# Reshaping a minibinder for galectin, swap by swap

The target is a galectin, a member of a family of sugar-binding proteins. Its sequence here may cover just one domain: MLAWQEGACTILLQLLISPCAWVPAAGGSQDPCCIYYRRVAALSCPGRGGPVCTNLGLKPGQRLTVKGTIPPNAKSFVMNLGKDSTHLGLHFNPRFDAHGDVNTIVCNSKKVEEWGAEQRETVFPFQKGTPTEVTFSINPSDVTVHLTGHQFTFPNRLGLSVFDYFDTHGDFTLQSISWE

The starting design is a 72-residue minibinder: MADLKIKEVIIHQKGSKPEIRIFPSSNEFSTLTIDAIRSENGKIKKYEANLDGREYEFEAEDDNISITIEFE

Predicted structure:
């Protein structure tokens, strides 16, 4: 079976971006002959930008959790969740002191070159120099952001059925990324 | 300015199955890919991970795993 020639089969199937179209083997066997490969995670660390995760496949009912430590001199950090680098369903930007904002969470969406309307939260449950955890729960029409002692929702303005993309940068010392 | 490095990748399986732990081959800049291999019945039977060019294989059902990437 071609399913066990990992290198060549994996590359070819992914380049075609299609499920296996082979029919079951002739001869009365019901052995599956259709096997396909799907990238379900890719991560790269492009230097100063922080990690980029792709192919996450996050659907309603799934979540992504980010853990790290806020440096003692933090001004702001960013976590982006979306389809790809130009289609951000959620730009999550806590600002300690940046862009004229003090202790304010600013959220937005982005489609190609266009930012949407900013959504500002009145609760700021972050402290410089402390560990922190942010969880993004995917729902059918919004994303729930879970913080210490507080949560809020941000609407799925782009109508994304799958969130494949995550990146983070700024004043946040990353320790782990997990999703389920 | 220092490049972020993967310390460990942990695959969490539901039920009584143990965790699968994957380690980088070096302390240099790390890349990770994980591929699912599915039968025609749609059930995931095998995963292939590549961490810094080192390949790993494990079995799990697609809807019963979670993935954690820990950084140095």

The site centers on two stretches of target strand, Ile35 to Cys45 and Leu174 to Glu180. The binder's third strand pairs with the former and its sixth strand with the latter, through backbone hydrogen bonds.

All structures and binding outcomes here are computed predictions, not measurements. Each variant makes swaps in the running best binder, initially the starting design, and is compared with it.

## 1. Ile34→Lys/Ser39→Val

In the binder's third strand, Ile34 rests against target Val40 and Ala41 and bonds to their backbone. Ser39 only grazes target Pro32, Cys34 and Ile35.

With these swaps, the binder is predicted to bind far less readily, and neither is kept. No reliable bound structure emerges. A charged lysine beside nonpolar side chains is a plausible cause, though Val39 may contribute.

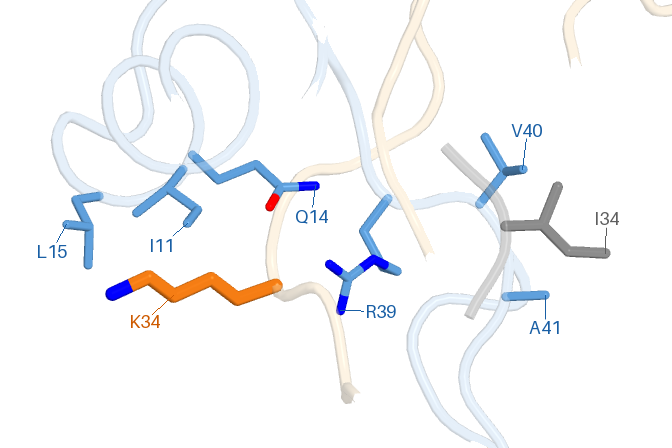
Ile34→Lys overlaid on the earlier pose near target Val40 and Ala41, with the old side chain gray, the new one orange and target residues blue. These views use one predicted model apiece and draw its polar contacts as dashes; only those that persist from model to model count as bonds in the text.

## 2. Lys46→Val/Ile69→Phe

Binder Lys46 has no lasting contact. Ile69, in the sixth strand, lies against target Leu43 and Trp179 and pairs with the backbone of Ile177.

With both introduced, predicted affinity holds about steady, so the running best stands. Phe69 keeps those partners and reaches target Cys53, but gains and losses elsewhere may cancel out.

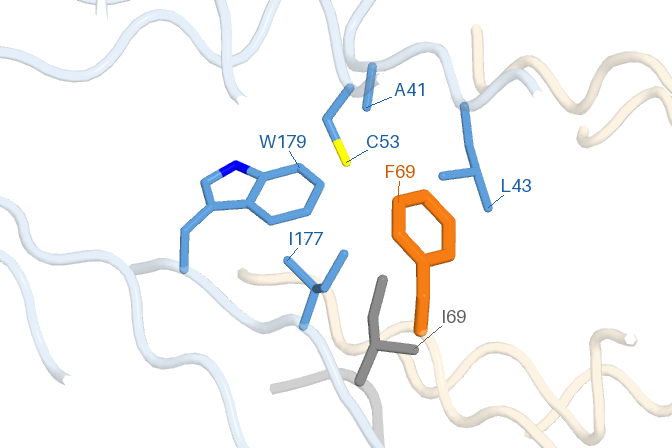
Ile69→Phe among target Leu43, Cys53, Ile177 and Trp179.

## 3. Ile34→Met/Ile67→Trp

Binder Ile34 covers target Val40 and Ala41, while sixth-strand Ile67 meets target Trp179 through packing and backbone bonding.

This variant is expected to bind worse and is dropped. Met34 loses its hold on target Ala41, and Trp67 finds no new partner. Both are hydrophobic, so shape may be the problem at either position.

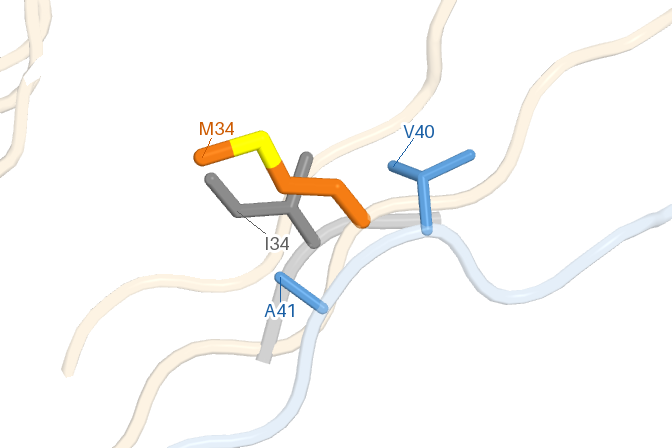
Ile34→Met beside target Val40 and Ala41.

## 4. Ile34→Met/Phe71→Gln

Ile34 again changes opposite target Val40 and Ala41. Binder Phe71, in the sixth strand, nestles against target Leu43 and Leu174 through Ile177.

For this binder, the pair greatly hinders predicted binding and is discarded. No convincing complex forms. Trading a broad aromatic contact for a polar amide probably costs packing, although Met34 may share the blame.

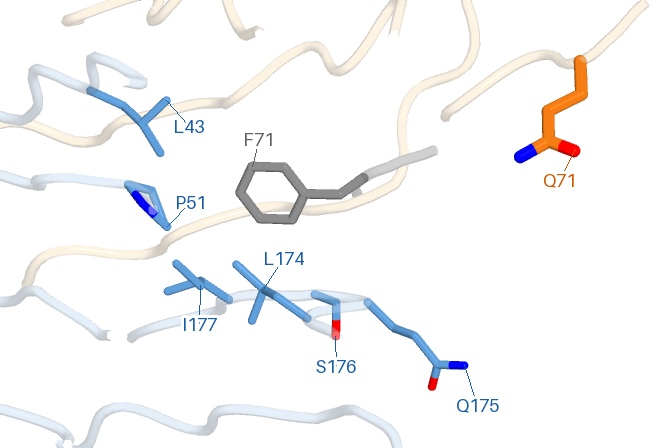
Phe71→Gln overlaid on the earlier pose near target Leu43, Pro51 and Leu174 through Ile177.

## 5. Glu40→Ser

Glu40, in a binder loop, touches target Pro32 and Cys34 and bonds to the latter's backbone.

Predicted binding moves in neither direction, and the swap is not kept. Ser40 loses the packing against target Cys34 but retains the other contacts, suggesting that glutamate's length and charge are dispensable.

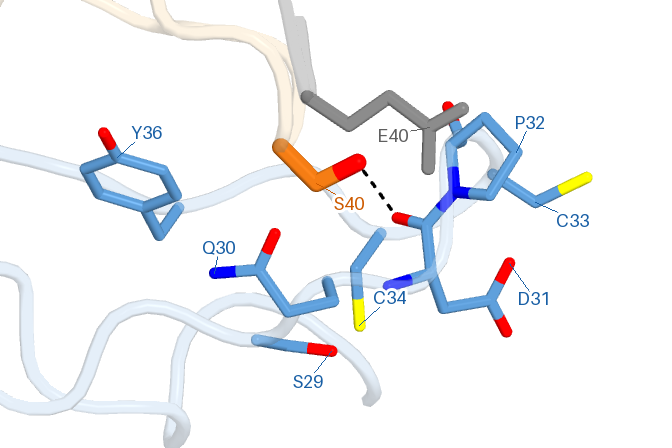
Glu40→Ser beside target Pro32, Cys33 and Cys34.

## 6. Leu32→Phe

Binder Leu32, in the third strand, pairs with the backbone of target Leu43.

Carrying phenylalanine, the binder is predicted to bind more readily and becomes the running best. Phe32 makes the same backbone bond while the binder shifts on the target. The ring may favor a better seating, but its direct contacts do not explain the gain.

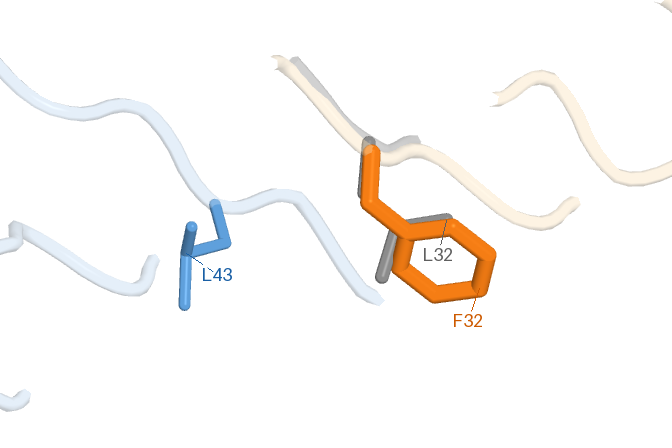
Leu32→Phe next to target Leu43.

## 7. Phe32→Tyr/Lys45→Pro

Binder Phe32 bonds to target Leu43, while Lys45, in the fourth strand, has no regular target partner.

With these introduced, modelled affinity falls sharply, and both are dropped. Tyr32 keeps the bond and binder Ser66 gains contact with target Glu180, so the contacts offer no explanation. Proline, which lacks a backbone NH, may disrupt its strand, or the added hydroxyl may fit poorly.

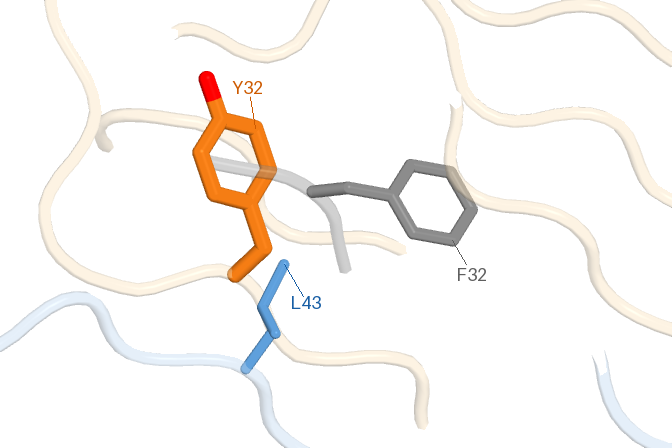
Phe32→Tyr next to target Leu43.

## 8. Thr31→Tyr/Gly42→Tyr

The binder's third-strand Thr31 brushes target Leu43, and its loop residue Gly42 makes no consistent contact.

This variant is expected to bind far worse and is set aside. Its placement on the target is uncertain. Tyr31 might crowd the paired strands, or the loop might need glycine's flexibility.

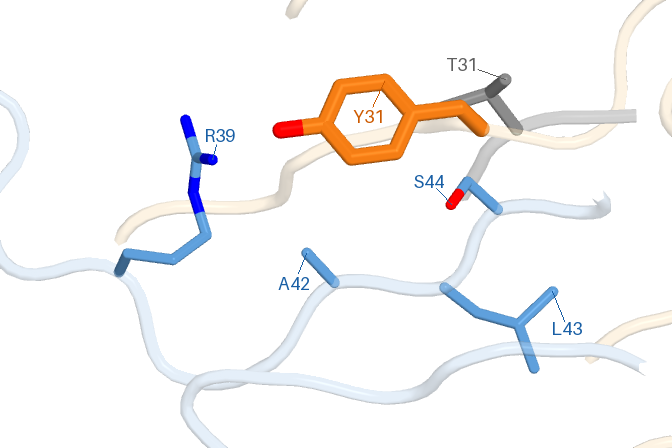
Thr31→Tyr overlaid on the earlier pose near target Ala42, Leu43 and Ser44.

## 9. Phe32→Trp

Binder Phe32 meets the target through its backbone bond to Leu43.

For this binder, tryptophan hinders predicted binding, so phenylalanine stays. Trp32 adds packing against target Ala41 and Trp179, yet the binder also shifts. The larger ring may force a less favorable fit, which extra contacts need not repay.

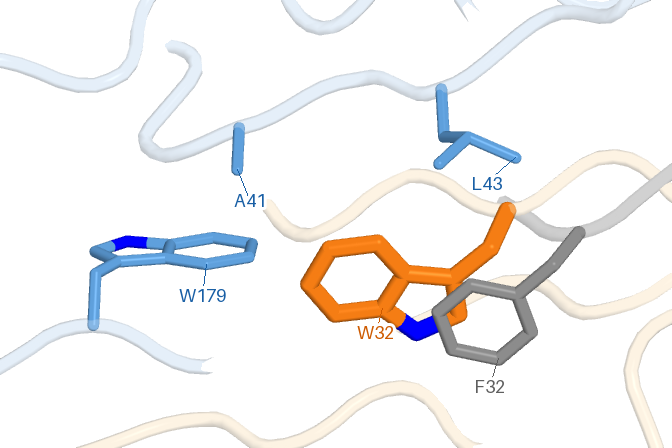
Phe32→Trp with target Ala41, Leu43 and Trp179.

## 10. Ile69→Arg

Binder Ile69 sits against target Leu43 and Trp179.

Predicted binding heads steeply downward, and the swap is rejected. There is no dependable bound arrangement. Since phenylalanine is tolerated here in variant 2, the likely trouble is charge on a greasy patch more than size alone.

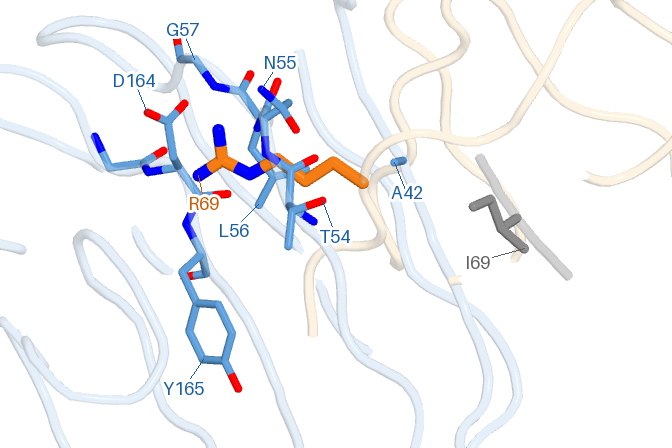
Ile69→Arg overlaid on the earlier pose, with target residues including Ala42, Leu56 and Tyr165.

## 11. Arg38→Phe/Ile67→Ser

The binder's third-strand Arg38 lies against target Tyr36, and its Ile67 against target Trp179, each with backbone bonding too.

So altered, the binder is predicted to bind far less readily, and the running best stands. The variant finds no clear docking position. Small, polar serine probably covers the target tryptophan poorly, but the two swaps' effects cannot be separated.

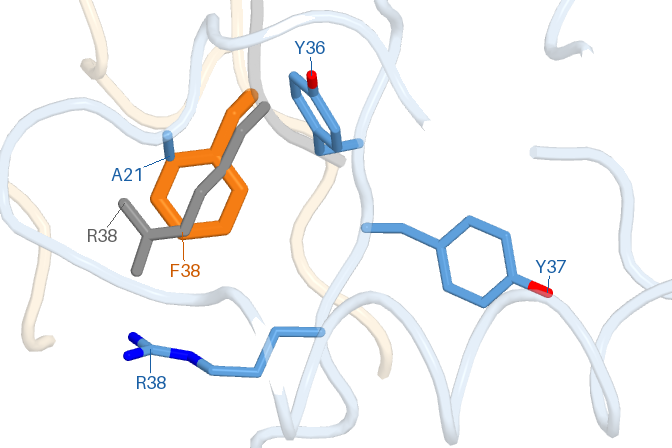
Binder Arg38→Phe near target Tyr36, Tyr37 and Arg38.

## 12. Ile34→Leu/Glu48→Leu

Binder Ile34 contacts target Val40 and Ala41, while fourth-strand Glu48 just skims target Tyr37.

With both leucines introduced, computed affinity rises, making this the running best. Leu34 packs against Val40 alone but, unlike methionine in variant 3, keeps backbone bonds to both target residues. Leu48 has no stable target contact.

Elsewhere, binder Thr31 meets target Ser44, binder Asn41 meets target Cys33, and binder Glu40 regains its backbone bond to target Cys34. Better seating along the strand may explain the gain, with either swap responsible.

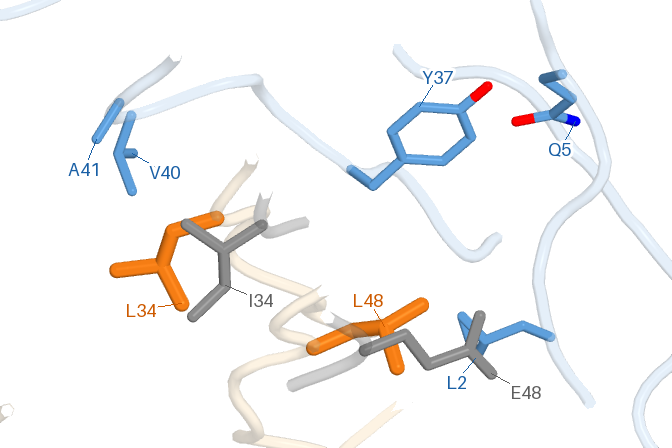
Ile34→Leu/Glu48→Leu with target Tyr37, Val40 and Ala41.

## 13. Asp35→Lys/Glu55→Leu

The binder's third-strand Asp35 forms a salt bridge with target Arg39. Its fifth-strand Glu55 has no persistent target contact.

This variant is expected to bind worse and is not kept. The binder docks differently, with Lys35 only grazing target Pro32. Replacing attraction to the arginine with repulsion is a likely cause, though Leu55 is not tested alone.

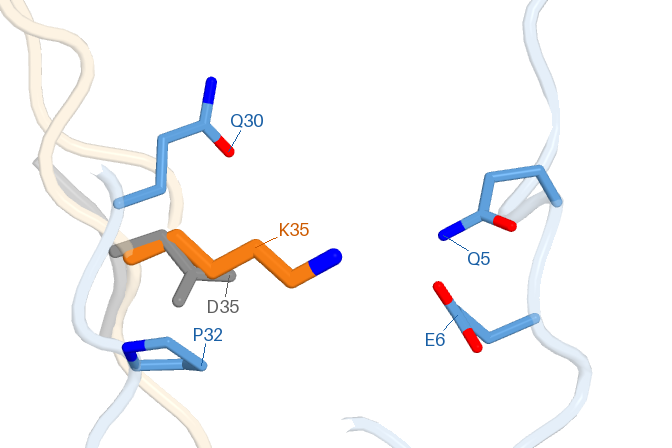
Asp35→Lys with the old binder overlaid on the new pose, near target Gln5, Glu6, Gln30 and Pro32.

## 14. Glu57→Asp/Ile67→Asp

Binder Glu57, in the fifth strand, has no steady target partner, whereas Ile67 leans on target Trp179.

For this binder, the pair severely hinders predicted binding and is discarded. No trustworthy complex results. As with serine earlier, losing hydrophobic cover at position 67 is the natural suspect.

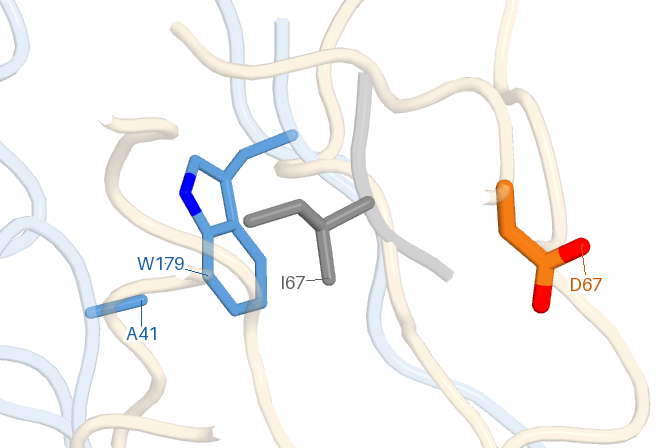
Ile67→Asp overlaid on the earlier pose near target Ala41 and Trp179.

## 15. Glu40→Ser/Ile69→Val

Binder Glu40 touches and bonds to target Cys34, while Ile69 contacts target Leu43, Ile177 and Trp179.

Predicted binding moves upward, and both swaps enter the running best. Ser40 adds a hydrogen bond to the backbone of target Cys34, and Val69 keeps isoleucine's partners. Binder Phe71 now reaches target Cys45, though binder Thr31 leaves target Ser44.

The new bond may secure the loop, and the smaller valine may let its strand settle. Serine alone is neutral in variant 5, but on a different background, so the credit stays unresolved.

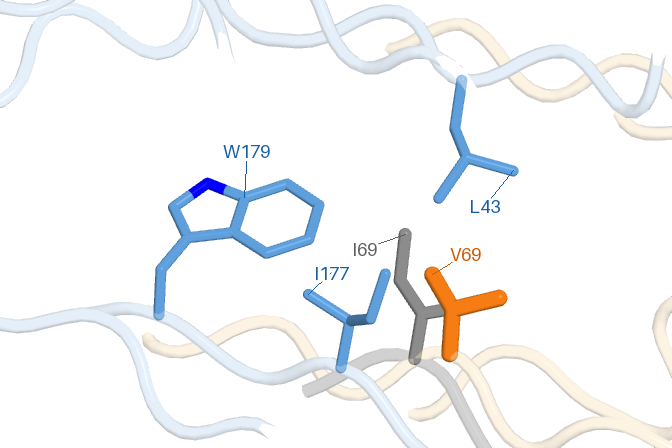
Ile69→Val among target Leu43, Ile177 and Trp179.

## 16. Leu4→Lys/Phe32→Leu

Leu4, in a binder loop, rests on target Cys45 and Pro51. Binder Phe32 pairs with target Leu43.

With these swaps, the binder is predicted to bind far less readily, and neither is kept. Lys4 moves to target Leu174, Leu32 keeps its backbone bond, and binder Ser40 loses its added bond. Abandoning a hydrophobic contact and undoing the earlier phenylalanine gain may both contribute.

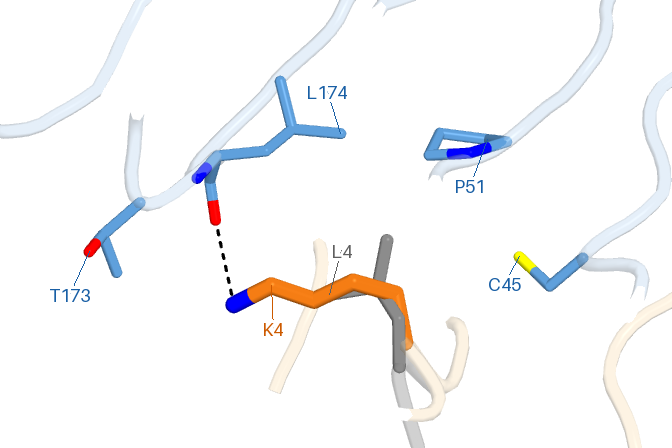
Leu4→Lys with target Cys45, Pro51 and Leu174.

## 17. Ser30→Tyr/Lys45→Leu

The binder's third-strand Ser30 pairs with the backbone of target Cys45, while binder Lys45 has no lasting contact.

With both introduced, predicted affinity falls, leaving the running best unchanged. Tyr30 adds packing against target Cys45, and Leu45 brushes target Ile35. Binder Ser40 again loses its added bond, which may outweigh those gains.

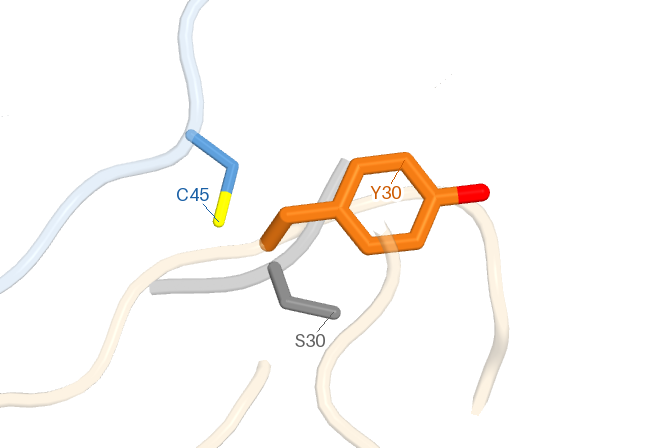
Ser30→Tyr beside target Cys45.

## What this galectin wants from a binder

The overall best is variant 15, which carries Leu32→Phe/Ile34→Leu/Glu40→Ser/Glu48→Leu/Ile69→Val. It is predicted to bind far better than the start, with a confidently modelled interface.

Its sequence is: MADLKIKEVIIHQKGSKPEIRIFPSSNEFSTFTLDAIRSSNGKIKKYLANLDGREYEFEAEDDNISITVEFE

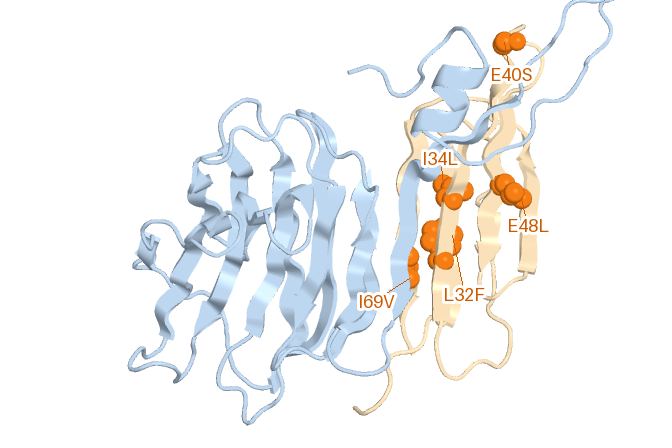
The whole final complex, with the target pale blue, the binder pale orange and side chains that differ from the start as orange spheres.

The predictions favor two backbone-paired binder strands backed by well-fitted hydrophobic side chains. In the sixth strand, Ile67 covers target Trp179, Val69 spans target Leu43 and Trp179, and Phe71 makes a broad aromatic contact. In the third, position 32 prefers phenylalanine to leucine or tryptophan, and position 34 suits leucine or isoleucine. Around these, the favored design keeps Leu4 against target Cys45 and Pro51, acidic Asp35 opposite target Arg39, and Ser40 bonded to target Cys34.

The predictions argue against arginine at binder position 69. Paired swaps also suggest avoiding lysine at 4, 34 or 35, polar side chains at 67 or 71, and proline within a strand. Added bulk deserves caution too, since a larger ring can touch more of the target while predicted binding weakens.